Client: An aspartate sits among the largely hydrophobic side chains of a helical site on my target, the PTS lactose/cellobiose transporter subunit IIA from Pectinatus.

The target sequence is: MESTETQFLTLLSNAGAARSAYIEAVSYAEKKDFEKASELIKEGDKLYAEGHKVHFKMIQKESAGQKNELSLLLIHAEDLLIGAEMFKIVAESFIRVYKNMNDEINALKGIQ

My starting minibinder is: NPVLEEAYGLTERVVRLVWAVASAIVDSDGDSEDGARRLTDVLKRYARGQGRFTAFLLQALLNPDADVTDEEALAEYKRMYETPIDLLLEIANQ

Here is the predicted structure of the unmutated complex.
């Protein structure tokens, strides 16, 4: 018995939390805490997957011929998921950049 | 629906620009840290715009007396993308 409004709020919560986890992962990578950054990527992936499941249900409901009076709501639901995915791409790129920088700095400082 | 088509066009354009910029950052490793920081800042601005549009939609959805036209909604939606697109283009051109 989930309304479209409830589905949107669930998706919003999950996509927003995924995005926040990905952003925080970048912050930890800047601090050279790559283990925490990796944990946050995994957390974000789980939240994204939950949001994606809800989005799929919303699409199935619309395809079943129900009248869609909130078309921008469905589009924005997709925007939220795509936005979270874009933050994942950036976070993983940043983690690689900061790891490479850290490795170069350590090499210049000498051998461990 | 022309409103929906325009909205999809903006979303697709942002996705393509982010992908292009992220790919360029990855491919230019020796010089990528400033690009990566700039891309993250643009995405944080985009996320704040998403938050503002979410609030706009929730206001309209939860207020049955809301008198929001499709044109007003599309205008608010476009604001989410204008500055981020400009900034992504700046990064891509460097």

How do they meet?

Consultant: Every structure and binding outcome here is a computed prediction, with no experimental measurement behind it. That aspartate, the target's D79, accepts hydrogen bonds from binder T11 on helix 1 and Y77 and Y81 on helix 3. Binder helix 2 runs along the site, from target F94 past F87 and H76 to F8. We compare each mutant with the template, meaning the best design so far.

Client: What happens with F to D at position 53 and A to W at position 73?

Consultant: The mutant is a far poorer predicted binder. In the template, F53 on helix 2 rests against target H76, while A73 on helix 3 grazes target L72. The mutant cannot be placed reliably, so its contacts are unknown. Burying a charge or crowding in a large ring could each be responsible.

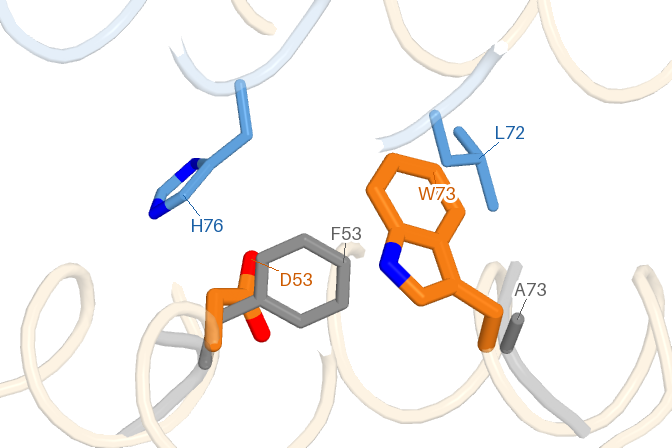
F to D at position 53 and A to W at position 73, overlaid on the template's pose near target L72 and H76, with old side chains gray, new ones orange and target residues blue. Throughout, dashed lines are the polar contacts of just the one model drawn; a bond that most other predictions lack is treated as absent in the text.

Client: And A to R at position 47?

Consultant: That gives a poorer predicted binder. Binder A47, on helix 2, fits against target R19 and F87. No dependable arrangement emerges with arginine, perhaps because a long, positive side chain is unwelcome beside the target's own arginine.

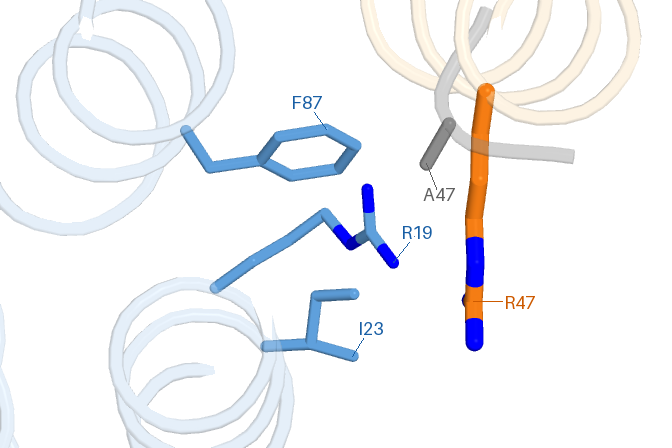
A to R at position 47, with target R19, I23 and F87.

Client: What about A to M at position 36?

Consultant: It is a far better predicted binder and becomes the template. On helix 2, alanine reaches only target F94, whereas methionine also reaches V97 and Y98. Binder I25 and V26 join this patch, though V14 leaves target M86. The longer, flexible side chain probably fills hydrophobic space that alanine leaves empty.

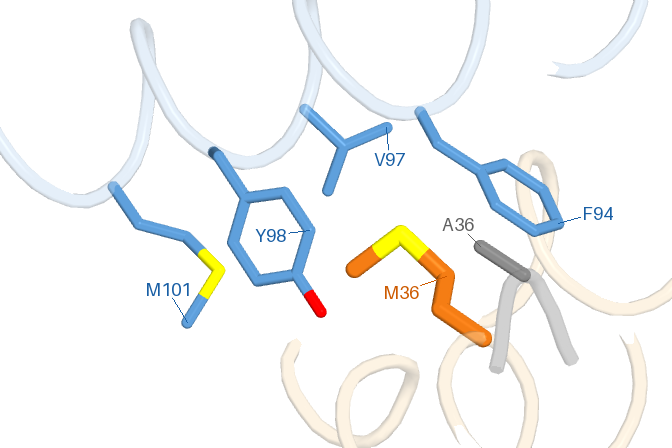
A to M at position 36, with target F94, V97, Y98 and M101.

Client: How about T to M at position 11 with V to I at position 18?

Consultant: Predicted binding is about the same, so the template stays. On helix 1, M11 gives up threonine's hydrogen bond to target D79 but lies against D79 and I82. Binder I18 meets target M86 just as valine does. Added packing may offset the lost bond.

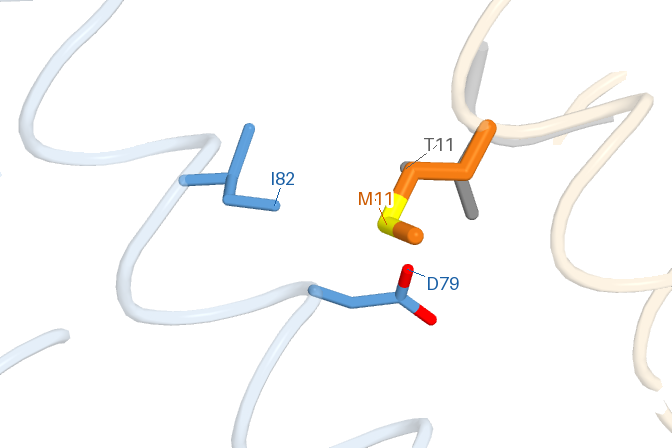
T to M at position 11, with target D79 and I82.

Client: What does V to G at position 15 do?

Consultant: It makes a poorer predicted binder. Binder V15 only brushes target I82 and M86, and glycine keeps just the faint M86 contact. Hydrogen bonds to target D79 also shift, from binder T11 and Y77 to Y46 and Q50. Glycine may loosen helix 1 and disturb how the binder sits.

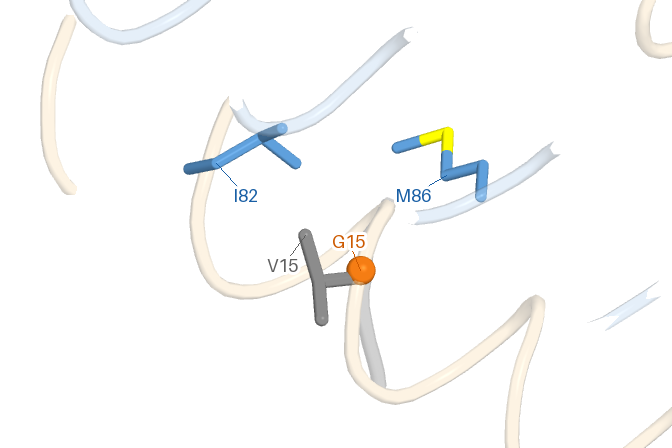
V to G at position 15, with target I82 and M86 and the old binder overlaid on the new pose.

Client: And L to V at position 61?

Consultant: This is a comparable predicted binder, and it is not kept. Leucine, on helix 2, skims target E5, while valine sits more firmly against it. This edge of the interface seems to tolerate a smaller hydrophobic residue.

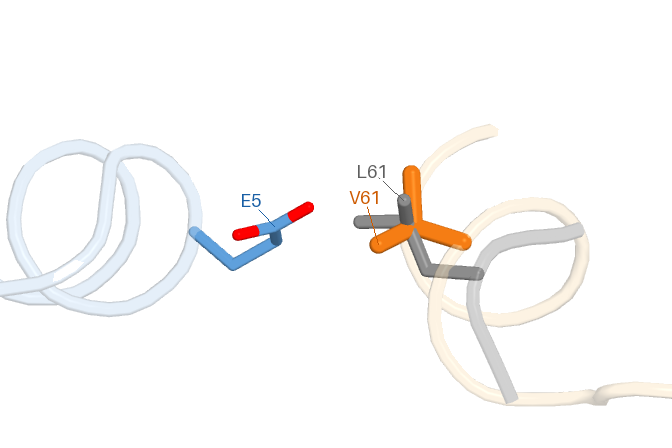
L to V at position 61, with target E5.

Client: Suppose we pair L to I at position 39 with Q to W at position 50?

Consultant: A far poorer predicted binder results. On helix 2, Q50 hydrogen bonds to target R19 and makes backbone-mediated bonds with H76 and D79. Tryptophan lies against target R19, L80, G83 and M86 but makes none of those bonds. Meanwhile, binder I39 loses leucine's contact with target F94 and hardly reaches V90. Losing the polar network is a plausible cost, but neither substitution is isolated.

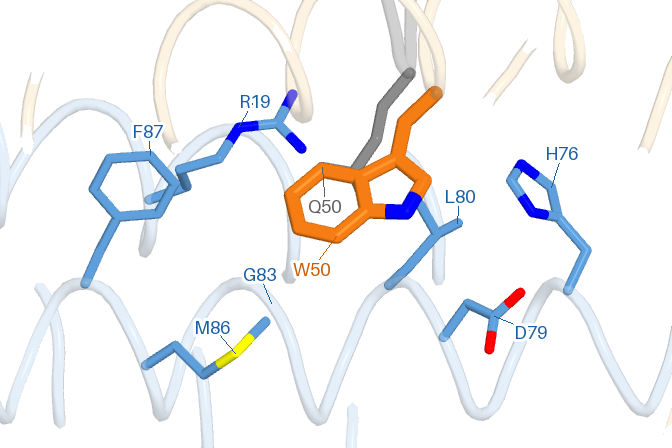
Q to W at position 50, with target R19, H76, D79, L80, G83, M86 and F87.

Client: What of L to A at position 4 and E to D at position 33?

Consultant: The predicted binder is neither better nor poorer, and the template stands. Alanine on helix 1 still meets target I75. On helix 2, aspartate loses glutamate's glancing contacts with target Y98 and M101. Packing elsewhere is both gained and lost, and neither longer side chain appears essential.

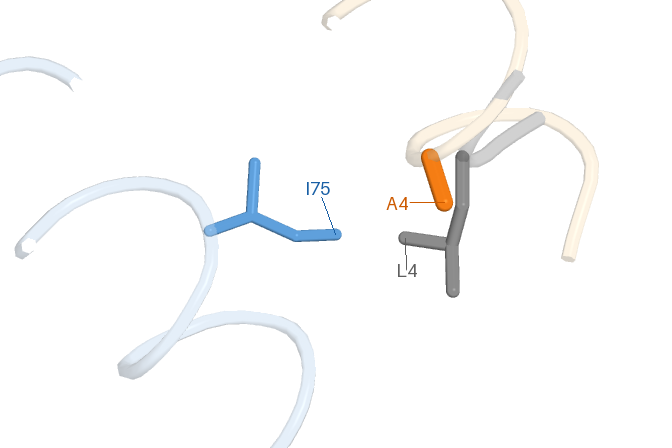
L to A at position 4, with target I75 and the old binder overlaid on the new pose.

Client: How does V to R at position 15 fare with Y to L at position 77?

Consultant: Together they give a poorer predicted binder. Unlike the lightly engaged valine, binder R15 forms a salt bridge with target D79 and leans on I82. However, binder L77 loses tyrosine's packing on target I75 and D79 and its hydrogen bond to D79. Binder T11 loses its bond too. The new salt bridge apparently cannot make up for the combined disruption.

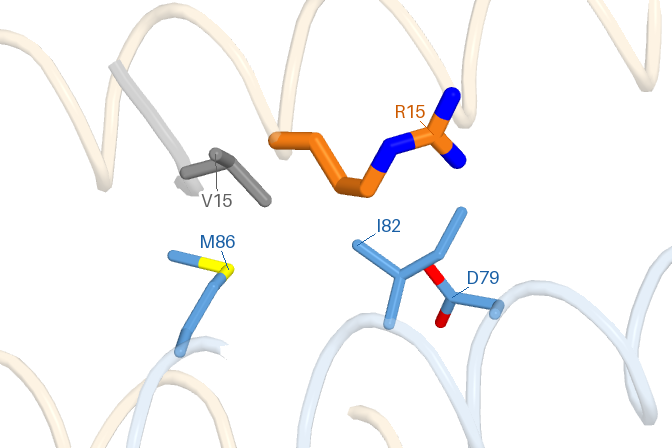
V to R at position 15, with target D79, I82 and M86.

Client: And A to I at position 7?

Consultant: Predicted binding hardly moves, so alanine stays. It has no consistent target contact in this template, while isoleucine reaches from helix 1 to target I75. Binder Q50 also gains a hydrogen bond to target D79. The contacts do not explain why these additions bring no benefit.

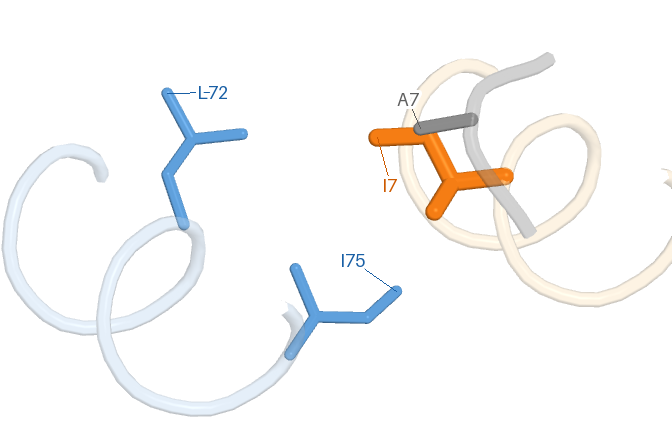
A to I at position 7, with target L72 and I75.

Client: What follows from R to E at position 37 and Q to K at position 50?

Consultant: That mutant is a far poorer predicted binder. Binder R37, on helix 2, forms a salt bridge with target E30, which the like-charged glutamate cannot. Binder K50 loses glutamine's hydrogen bonds and only grazes target H76 and D79. Packing on target F94 and V97 also thins. Either substitution, or both, could be to blame.

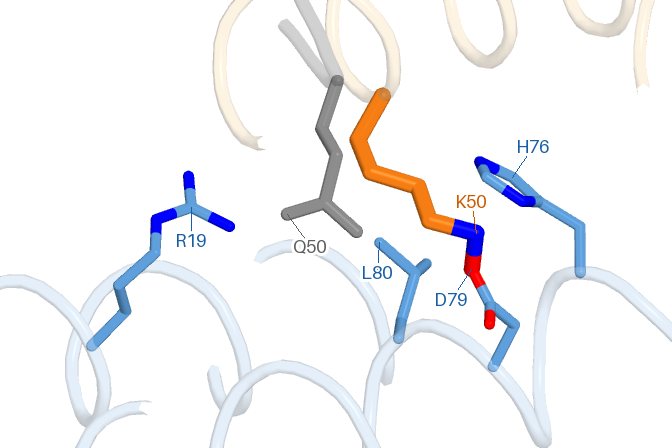
Q to K at position 50, with target R19, H76, D79 and L80.

Client: What about Y to I at position 81?

Consultant: The result is a poorer predicted binder. Tyrosine on helix 3 hydrogen bonds to target D79, while isoleucine, shorter and without a hydroxyl, makes no lasting target contact. As a lone substitution, it suggests that the tyrosine's reach and bond matter.

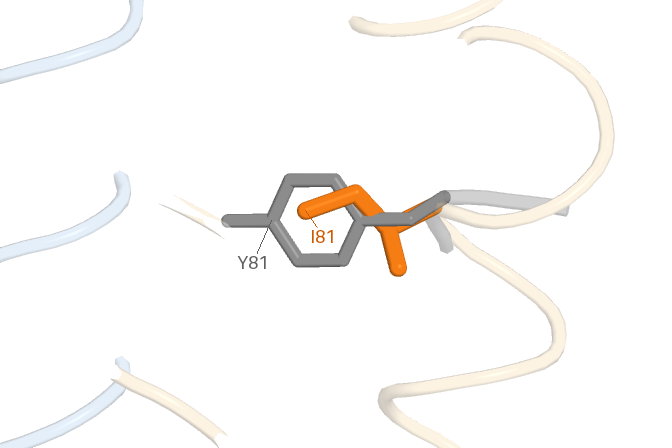
Y to I at position 81, with the old binder overlaid on the new pose and no target residue near enough to draw.

Client: And T to M at position 11 with A to L at position 22?

Consultant: This is a better predicted binder, and both helix 1 substitutions enter the template. Where alanine scarcely reaches target V90 and F94, leucine nestles among I89, V90, S93 and F94. Binder M11 trades the bond to target D79 for packing on I75 and E78, keeping I82. Since M11 made little difference in its earlier pairing, leucine may contribute more, but no mutant tests it alone.

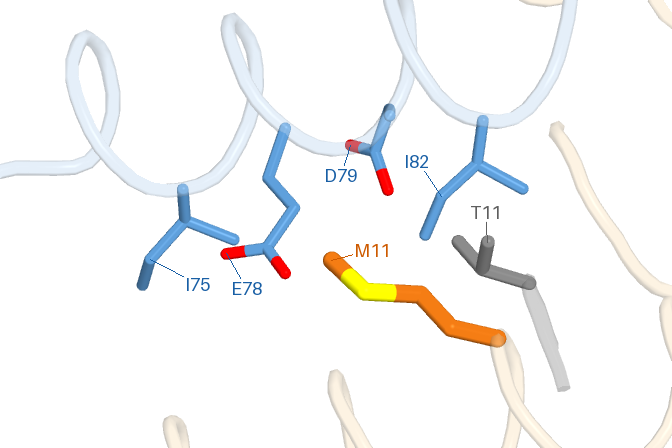
T to M at position 11, with target I75, E78, D79 and I82.

Client: How about L to F at position 43 and F to M at position 53?

Consultant: They produce a far poorer predicted binder. Both helix 2 positions keep their partners: target M86, F87 and V90 for position 43, and target H76 for position 53. Binder L22 loses target S93, and binder M36 loses target Y98, but the contacts hardly explain so large a drop. A rigid ring at position 43 might wedge the helices apart.

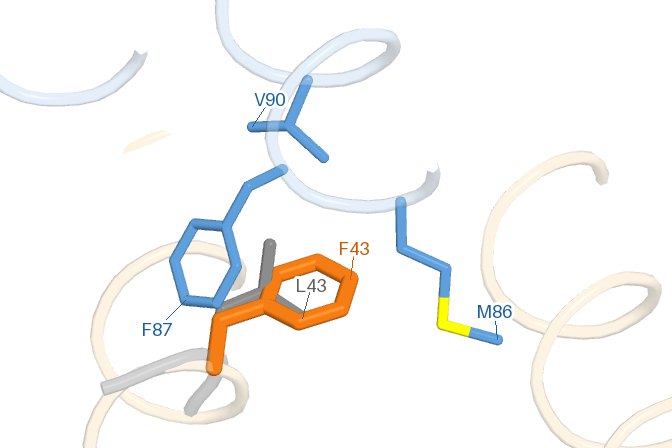
L to F at position 43, with target M86, F87 and V90.

Client: What happens with W to A at position 19 and L to Y at position 22?

Consultant: We get a better predicted binder, which becomes the template. On helix 1, alanine gives up tryptophan's contact with target I89. Binder Y22 still covers I89 and exchanges leucine's other packing for a hydrogen bond to target R96. Binder L4, Y8 and V15 gain contacts with target S71, I75 and I82, respectively. The pair may let the helix settle differently, so they share the credit.

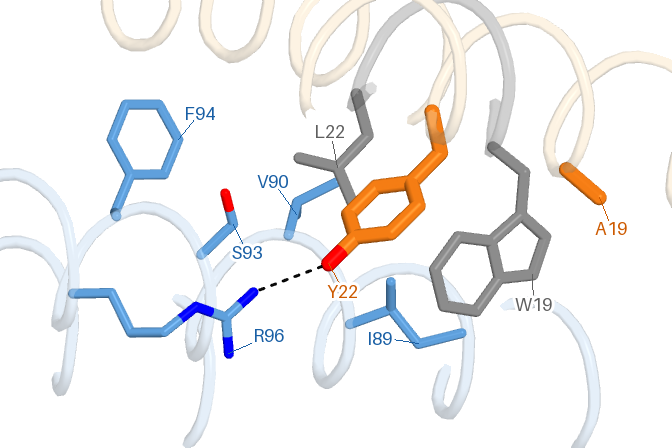
L to Y at position 22 and W to A at position 19, with target I89, V90, S93, F94 and R96.

Client: And T to N at position 54?

Consultant: It is much the same as a predicted binder, so threonine stays. Both residues reach from helix 2 to target F8 and L12 and hydrogen bond to H76. Another compact polar side chain seems able to do the job.

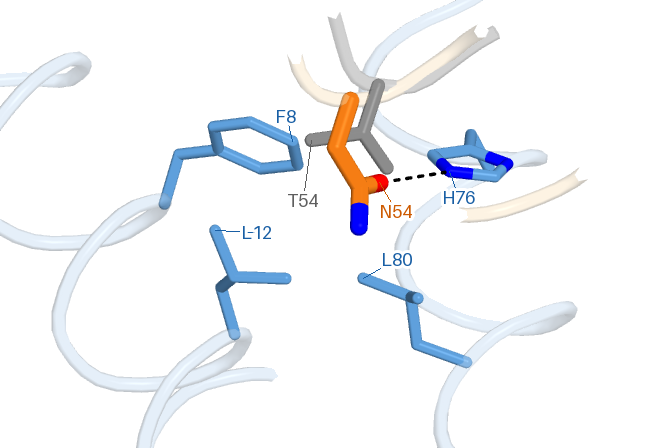
T to N at position 54, with target F8, L12, H76 and L80.

Client: What about F to L at position 53 with L to V at position 61?

Consultant: That pairing is a poorer predicted binder. Binder L53 keeps target H76 but loses L72, and binder V61 keeps target E5 but loses L73. Binder M80 also leaves target H76. Valine alone was tolerated earlier, which hints at the lost ring as the cause, although binder L61 is more engaged in this template.

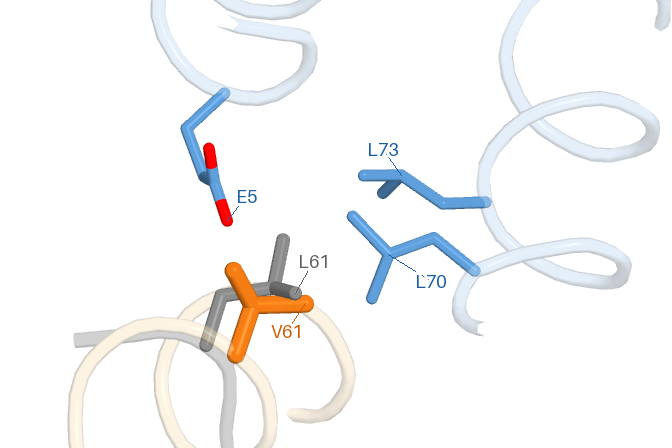
L to V at position 61, with target E5, L70 and L73.

Client: And F to Y at position 53 with T to S at position 54?

Consultant: Predicted binding is essentially unchanged, and neither is kept. Tyrosine stays against target H76 but loses L72, while serine preserves threonine's contacts with target F8 and L12 and its bond to H76. Losing L72 is therefore not always costly, and an aromatic ring beside the histidine may matter more.

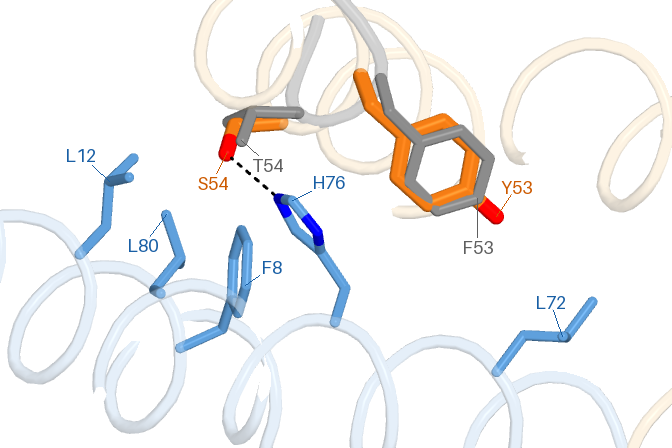
T to S at position 54 and F to Y at position 53, with target F8, L12, L72, H76 and L80.

Client: Which design comes out best overall?

Consultant: The one carrying T to M at position 11, W to A at position 19, A to Y at position 22 and A to M at position 36. It is a far better predicted binder than the start, with a confidently modelled interface.

Its sequence is: NPVLEEAYGLMERVVRLVAAVYSAIVDSDGDSEDGMRRLTDVLKRYARGQGRFTAFLLQALLNPDADVTDEEALAEYKRMYETPIDLLLEIANQ

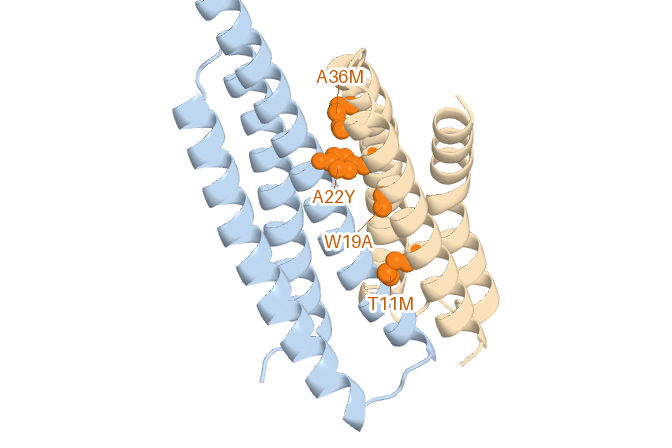
The whole final complex, with the target pale blue, the binder pale orange and side chains that differ from the start as orange spheres.

Client: So what does this target want from a binder?

Consultant: The predictions favor hydrophobic packing around a polar center. The clearest gain is methionine at binder position 36, which ends up against target V90, S93 and F94. On helix 1, they favor M11 near target I75 and I82, and a small A19 with Y22 reaching target R96, though these gains come from paired substitutions.

At the center, they favor binder Y81 and probably Y77 bonding to target D79, along with glutamine at position 50. Beside target H76, an aromatic residue suits binder position 53 and a compact polar one suits 54. The best design also retains binder L43 against target M86, F87 and V90, and binder R37 opposite target E30.

In the binder, the predictions argue against glycine at 15, arginine at 47 and isoleucine at 81. Paired substitutions also caution against extra bulk at 43, charge reversal at 37, losing the ring at 53 or 77, and replacing the glutamine at 50 with tryptophan or lysine.